# Side-chain swaps in a minibinder against a *Thermodesulfobium* DsrE family protein

The target is a DsrE family protein from *Thermodesulfobium*.

Target sequence: MAKKAFIALTSGPDNPEKVIGAFIMANAAFAMDYEVTMWLQSGGVFTAVKGMFERITYKDYDPLEIYVKNFIEQGGKFYLCVCASKARNITEKDLVSNAQIVGAGRAMLDISESDLVMFY

Starting binder sequence: GILERYEKELERIKEKYKNDEKKFSRMLMYAMLYGGKAIRAFVEEEGRRFGLSEKEKEELGKELMKRARKITKRVFIEYLNQ

Co-folded model of the target and the binder:
Amino acid sequence: MAKKAFIALTSGPDNPEKVIGAFIMANAAFAMDYEVTMWLQSGGVFTAVKGMFERITYKDYDPLEIYVKNFIEQGGKFYLCVCASKARNITEKDLVSNAQIVGAGRAMLDISESDLVMFY
Amino acid sequence: GILERYEKELERIKEKYKNDEKKFSRMLMYAMLYGGKAIRAFVEEEGRRFGLSEKEKEELGKELMKRARKITKRVFIEYLNQ
């Protein structure tokens, strides 16, 4: 039925160019009529945290905030690594909608069902 | 209707930014965002006018988004192939 794209993101505020680049590709996947799941690991978990993703900018790129808003609008799903979230004291209440904290098993299931897999 | 207006906006963006892929990509993202918001608003108004259940509104929204995504993909591919 619908094609699925899985995008892993392991960088956050430490590498804003990489973060925004991952979301640029997520938008391209939506424009190609893919369903998109973003797997957030390490510092990448901050991209789904309210108050944090609004601060991620890089030079003349559009700020991450508009990409996150569109990701949600297009029905994208955020899966946050449970270990990375715990290490940073992130809980479900801190997250945007369409976001949940899960383990590697969910990630591997989604990878196994995906037509495209990208790692950033 | 709502999908016709969406399609016209995407065609306008394609023509206006035919030589500027960076601006095309930016404007395409904004059009998709506001198009999604417009579909949600339309579904709520139709639901109110015709007494649609929450499930009926959800199904209408899914169908409209599905059709909007097909329009988006067609315009995007046409842009890339020019």

All structures and binding effects described here are model predictions, and experiments might show something different.

## Binder helix 2 and the target's helices

The first mutant carries K37->Y in binder helix 2, where the lysine makes a backbone hydrogen bond with target E73. The swap is predicted to be harmless, and the starting design remains the running best. Tyrosine keeps the bond and lays its ring against E73, while binder L33 picks up a contact with target K69. A bond through the backbone probably asks little of the side chain, and the added contacts bring no evident benefit.

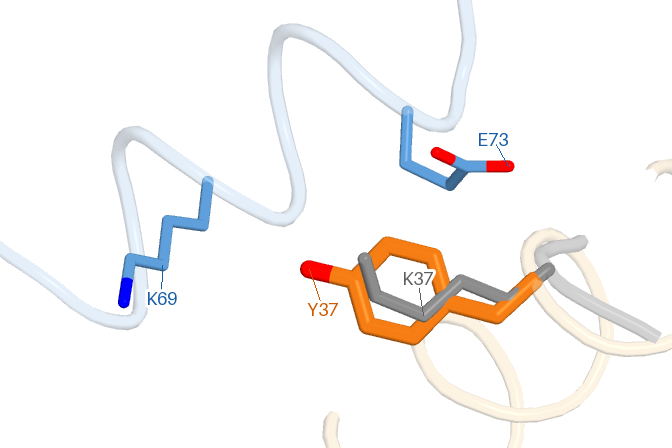
Binder K37->Y near target K69 and E73, with the old side chain in gray, the new one in orange and target residues in blue. Here and below, any dashes link polar atoms that lie close in one sampled model; a bond that most other predictions lack is treated as absent in the text.

S25->M replaces a helix 2 serine that has no stable contact with the target. This mutant ranks better and becomes the running best. The methionine reaches target A28, whose methyl group offers a small nonpolar surface. A longer, hydrophobic side chain probably covers a patch that serine is too short to use.

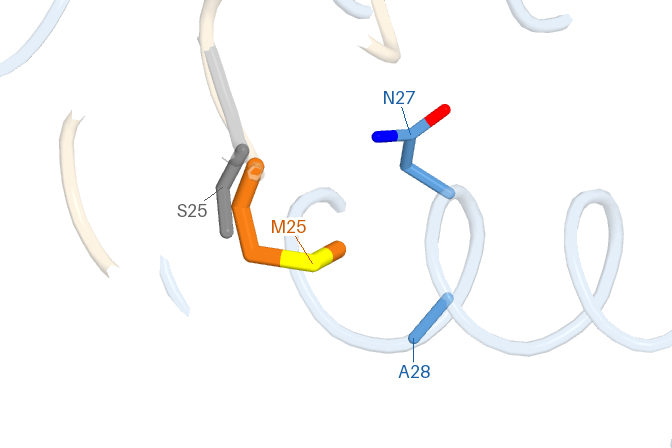
Binder S25->M beside target N27 and A28.

Binder L33 lies against target I66, K69, N70 and E73 and has a backbone hydrogen bond with N70. The swap L33->G is expected to reduce affinity sharply and is discarded. Glycine retains the hydrogen bond but none of the packing, and binder R69 loses a bond to the backbone of target Y34. The leucine's bulk along this target helix appears to be what matters, although glycine may also destabilize the binder's own helix.

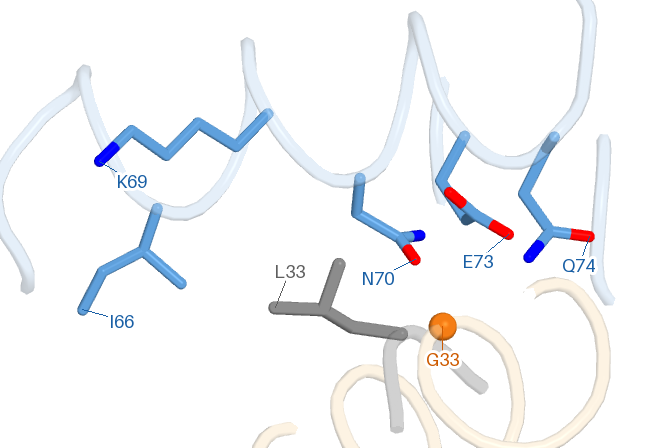
Binder L33->G with target I66, K69, N70, E73 and Q74.

Farther along helix 2, R40->K alters the residue that forms a salt bridge with target E73. The mutant scores level with the running best and is not kept. Lysine preserves the bridge and also rests against E73, suggesting that either positive side chain can serve the glutamate. Elsewhere, binder R69 gives up its salt bridge with target D33 and its bond to the Y34 backbone, with no apparent net cost.

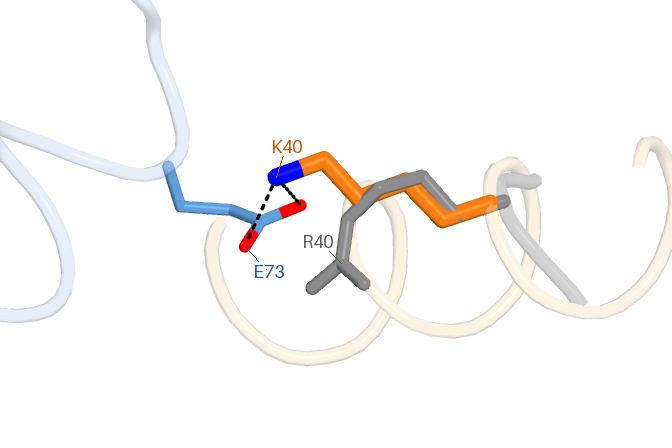
Binder R40->K opposite target E73.

M32->A shortens a binder methionine that touches target F30, A31 and Q74 and shares a backbone hydrogen bond with Q74. The result ranks far worse, so the methionine stays. Alanine holds on to the bond but reaches none of the surfaces that methionine covers, and the neighboring binder L33 loses its backbone bond with target N70. The likely cause is unfilled space between two target helices, which a methyl group cannot span.

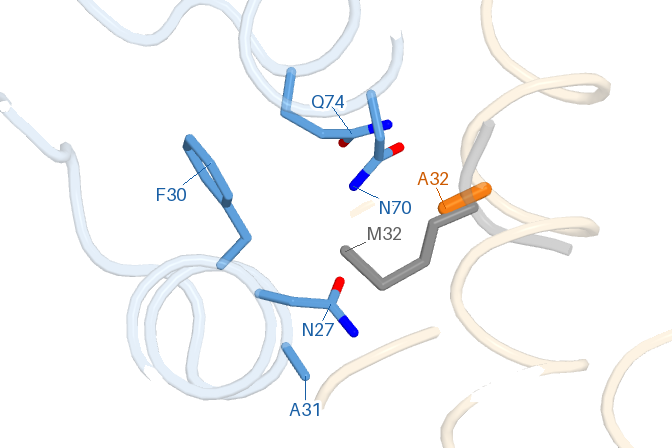
Binder M32->A among target N27, F30, A31, N70 and Q74.

## The flanks of helix 2 and the end of helix 3

Binder K22, early in helix 2, forms a salt bridge with target D60 in the starting design but only grazes it in the running best. K22->F is predicted to be helpful, and this mutant takes over as the running best, carrying M25 with it. The phenylalanine has no lasting contact with the target. Binder M29 gains a contact with target D62, while binder R26 stops packing against D62 and binder M32 draws away from target F30 and Q74. These shifts do not explain the gain, though the result suggests that a positive charge near D60 is dispensable.

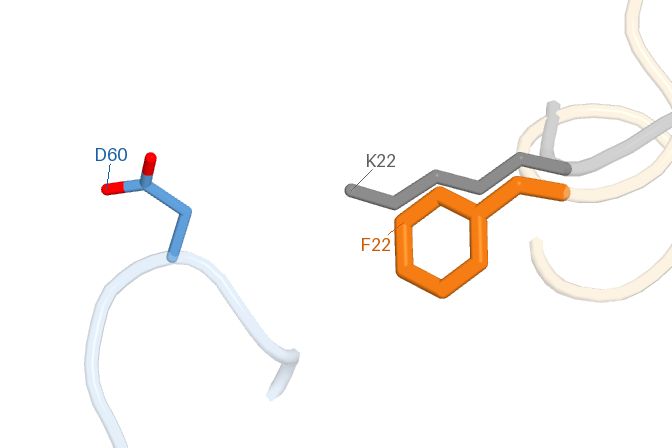
Binder K22->F near target D60.

The next mutant returns to binder K37 and its backbone hydrogen bond with target E73, this time with K37->R. Affinity is expected to be about unchanged, and lysine is retained. Arginine keeps the bond but brings its positive charge close to target K69. Any repulsion appears too mild to matter, and as with tyrosine, the backbone interaction survives the change of side chain.

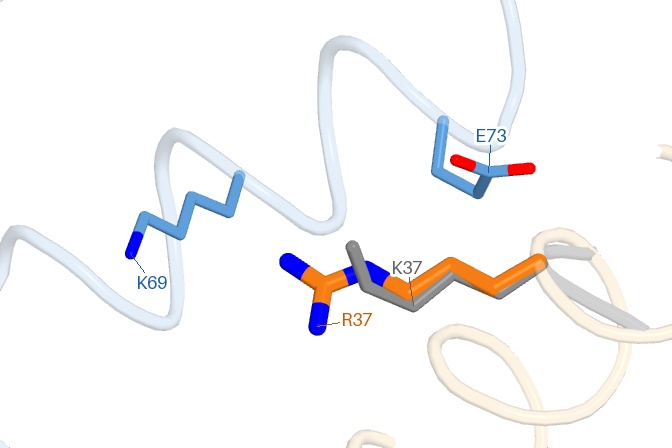
Binder K37->R with target K69 and E73.

In binder helix 3, I77->L exchanges an isoleucine that rests on target M32 for its isomer. The mutant ranks neither better nor worse, leaving the running best as it is. Leucine touches the same methionine. That flexible, nonpolar target side chain can probably accommodate either branching pattern.

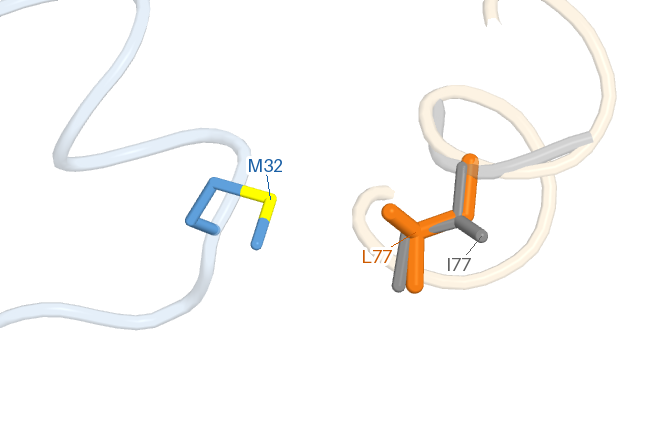
Binder I77->L against target M32.

The adjacent binder residue, F76, covers target A31 and M32 with its ring. With F76->G, the design scores far below the running best, and the swap is dropped. Glycine makes no consistent target contact, and the losses extend to helix 2, where binder M25 leaves target A28 and binder M29 leaves target D62. The ring probably both buries a nonpolar patch and helps to seat the binder as a whole.

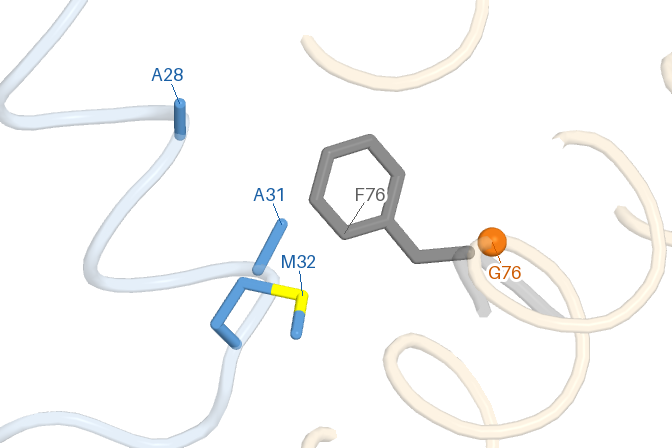
Binder F76->G with target A28, A31 and M32.

Y30->K targets a helix 2 tyrosine that hydrogen-bonds to target D62 and lies against both D62 and I66. This swap is predicted to be harmless but is not carried forward. Lysine forms a salt bridge with D62 and still touches I66. Binder M32 regains target F30 and Q74, binder L33 contacts target I66, and binder M29 parts from D62. Both residues combine a nonpolar stem with a tip suited to a carboxylate, which may be why they are interchangeable.

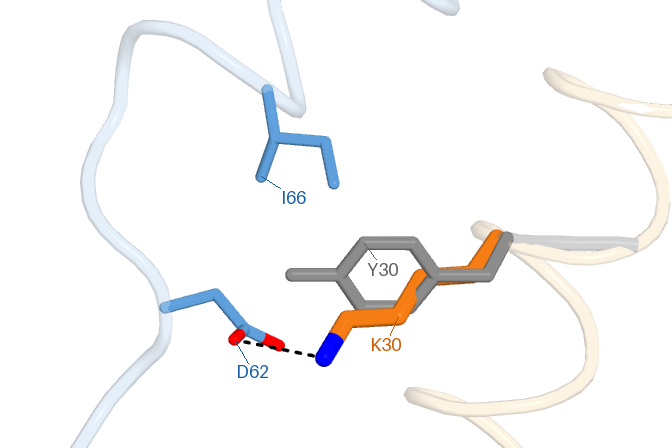
Binder Y30->K beside target D62 and I66.

R40->K is now tried in the background containing F22, where binder R40 still pairs with target E73. Again the two designs rank about equally, and arginine stays. Lysine makes the salt bridge and leans on E73 as before, this time without disturbing other contacts. The repeat supports the inference that either basic residue suits this position.

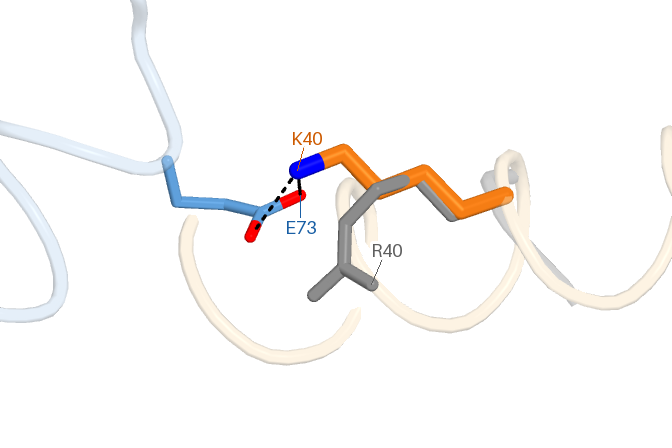
Binder R40->K next to target E73, in the design containing F22.

Binder K23 sits in helix 2 with no regular target contact. The swap K23->Q is expected to enhance affinity, and it joins F22 and M25 in the new running best. Glutamine does not engage the target either, and the only contact change is that binder M29 no longer touches target D62. The contacts therefore leave the improvement unexplained. Removing a positive charge might act through the binder's own structure or overall electrostatics, but that is conjecture.

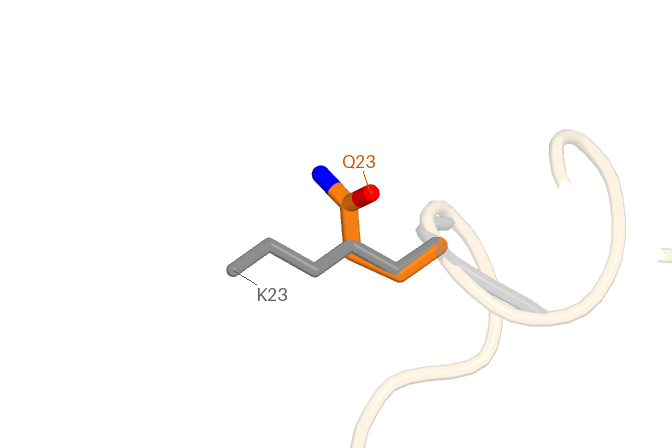
Binder K23->Q, with no target residue close enough to be drawn.

## Side chains facing target N27 to D33

F76->H places a smaller, more polar ring where the binder's phenylalanine meets target A31 and M32. It is predicted to be very harmful and is rejected. Histidine stays in touch with target M32 but loses A31, and new contacts from binder M32 to target A31 and from binder K73 to target D33 do not compensate. Since glycine and histidine both give up A31 and both fare badly, this patch seems to need a large, nonpolar side chain.

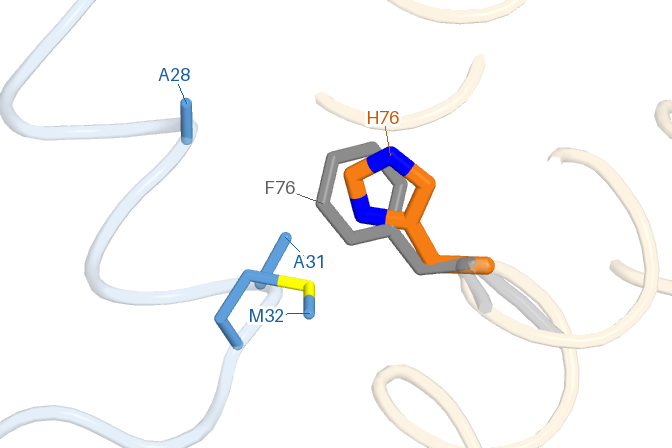
Binder F76->H with target A28, A31 and M32.

Binder M29, in helix 2, nestles among target N27, I66, Y67 and N70. The M29->I mutant ranks far worse than the running best, which is therefore unchanged. Isoleucine still meets N27, Y67 and N70 but misses I66, while binder M32 gains contacts with target F30, A31 and Q74. Both side chains are hydrophobic, so shape is the likelier issue. Methionine is long and flexible, whereas isoleucine branches near the backbone and may fit this site poorly.

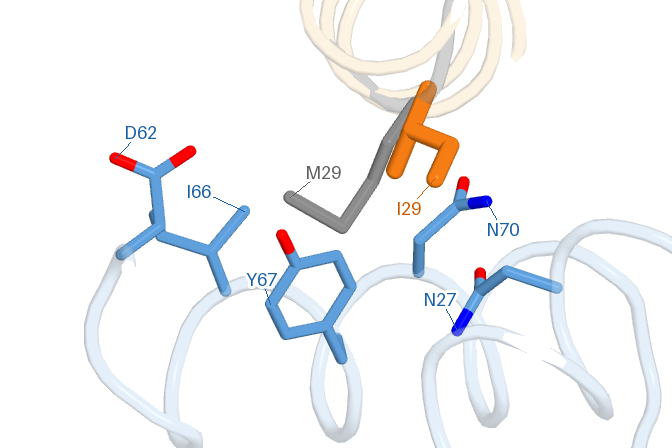
Binder M29->I among target N27, D62, I66, Y67 and N70.

In helix 3, K73->P replaces a binder lysine that lies along target M32. Predicted affinity is greatly reduced, and the swap is abandoned. The mutant cannot be placed on the target with confidence, so its contacts are unknown. Proline lacks the backbone NH needed for helical hydrogen bonding and probably distorts the helix that carries binder T72, F76 and I77. The result thus says little about whether lysine itself is needed.

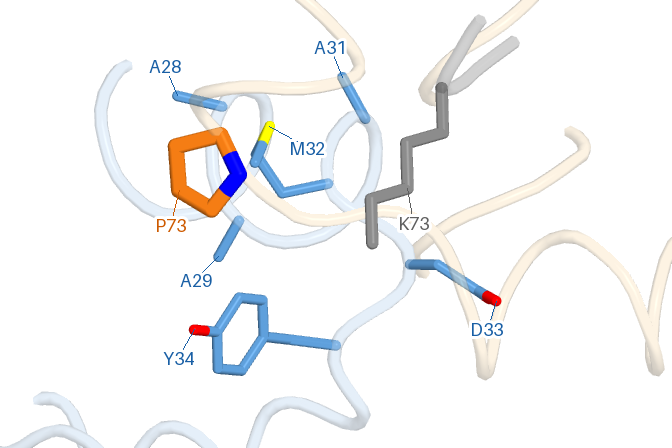
Binder K73->P, laid onto the earlier design's pose, with target A28, A29, A31, M32, D33 and Y34.

Binder R69, also in helix 3, touches target D33 and hydrogen-bonds to the backbone of target Q74. R69->Y scores below the running best, so arginine is kept. Tyrosine preserves both interactions and adds a hydrogen bond to Q74, and binder M32 gains contacts with target F30, A31 and Q74. The contacts do not account for the decline. One possibility is that a positive charge is useful near the acidic D33 even without a steady salt bridge.

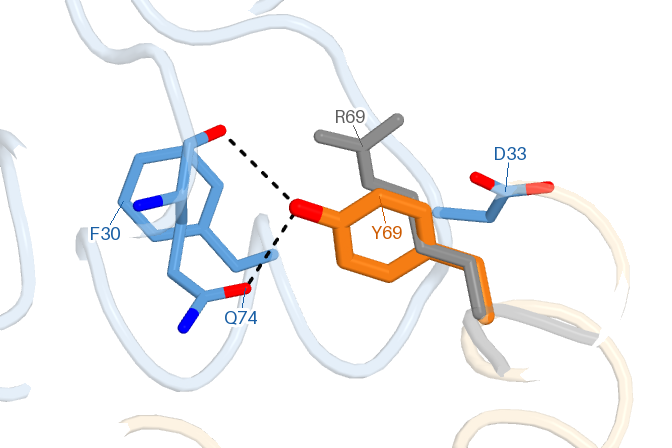
Binder R69->Y with target F30, D33 and Q74.

## The edge beside target E73

K37->R is revisited in the design containing Q23, where the binder lysine retains its backbone hydrogen bond with target E73. Once more the swap is predicted to be harmless, and it is not adopted. Arginine keeps the bond and again approaches the like-charged target K69. All the variants tried here are consistent with a tolerant position that contributes mainly through its backbone.

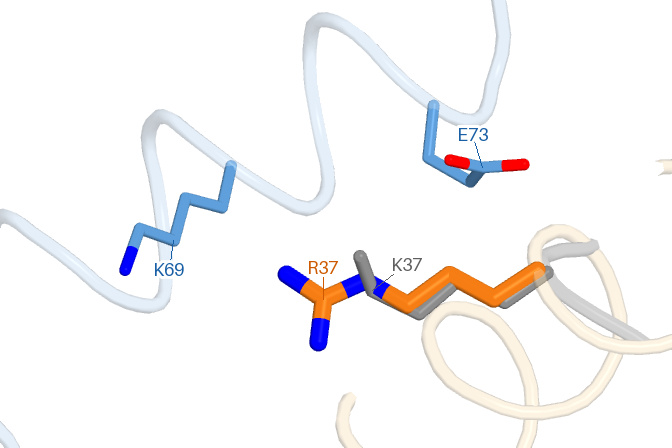
Binder K37->R near target K69 and E73, in the design containing Q23.

G36->A adds a methyl group to a helix 2 glycine that only brushes target E73. The mutant scores on a par with the running best, and glycine remains. Alanine settles against E73, but the backbone hydrogen bond between binder K37 and E73 disappears. The small gain in packing and the lost bond may offset each other.

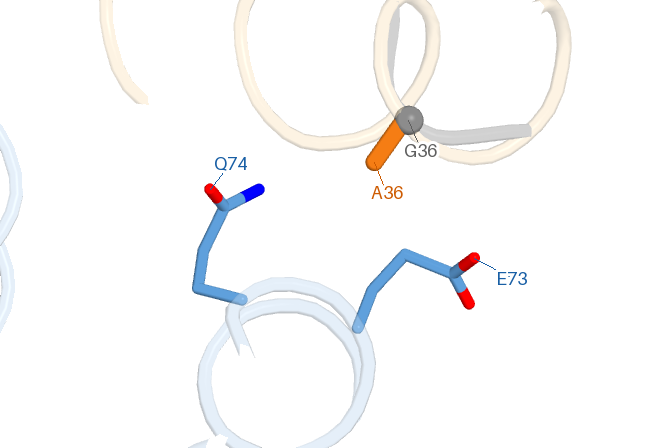
Binder G36->A beside target E73 and Q74.

## What the predictions favor at this interface

The best design overall carries K22->F, K23->Q and S25->M. It ranks far better than the starting design, and its interface is predicted with confidence.

Final binder sequence: GILERYEKELERIKEKYKNDEFQFMRMLMYAMLYGGKAIRAFVEEEGRRFGLSEKEKEELGKELMKRARKITKRVFIEYLNQ

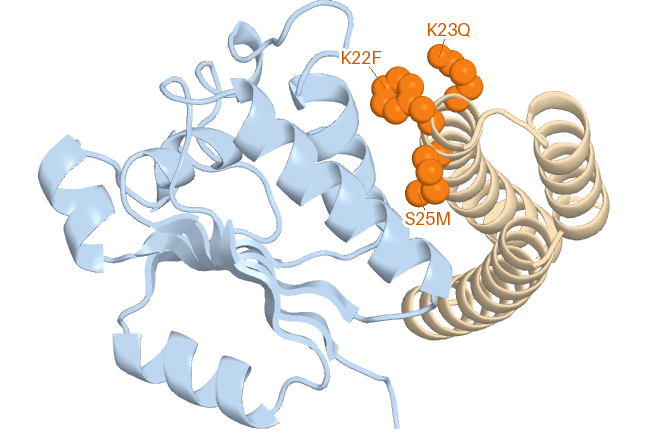
The whole final complex, with the target in pale blue, the binder in pale orange and the side chains that differ from the start as orange spheres.

The predictions favor a binder that presents substantial nonpolar side chains from helices 2 and 3. Binder M29, M32, L33 and F76 appear to carry the interface. Position 29 favors a long, unbranched methionine among target N27, I66, Y67 and N70. Position 32 needs more bulk than alanine near target F30, A31 and Q74, although those contacts come and go between models. Position 33 favors leucine along target K69, N70 and E73, and position 76 a large hydrophobic ring over target A31 and M32. Methionine at binder position 25 extends this surface to target A28, and either isoleucine or leucine serves at position 77.

The polar rim allows more choice. Target D62, which pairs with binder R26, accepts tyrosine or lysine at position 30, and target E73 accepts arginine or lysine at position 40. Binder position 37 tolerates lysine, arginine or tyrosine, and position 36 glycine or alanine. Arginine is preferred to tyrosine at binder position 69, near target D33. F22 and Q23 are favored over the original lysines, for reasons the contacts do not reveal.

The swaps to avoid, according to the predictions, are those that cut back the central side chains, put isoleucine at binder position 29 or histidine at 76, or introduce proline into helix 3 at 73. Added contacts alone are a poor guide, since several mutants gain them without any rise in predicted affinity.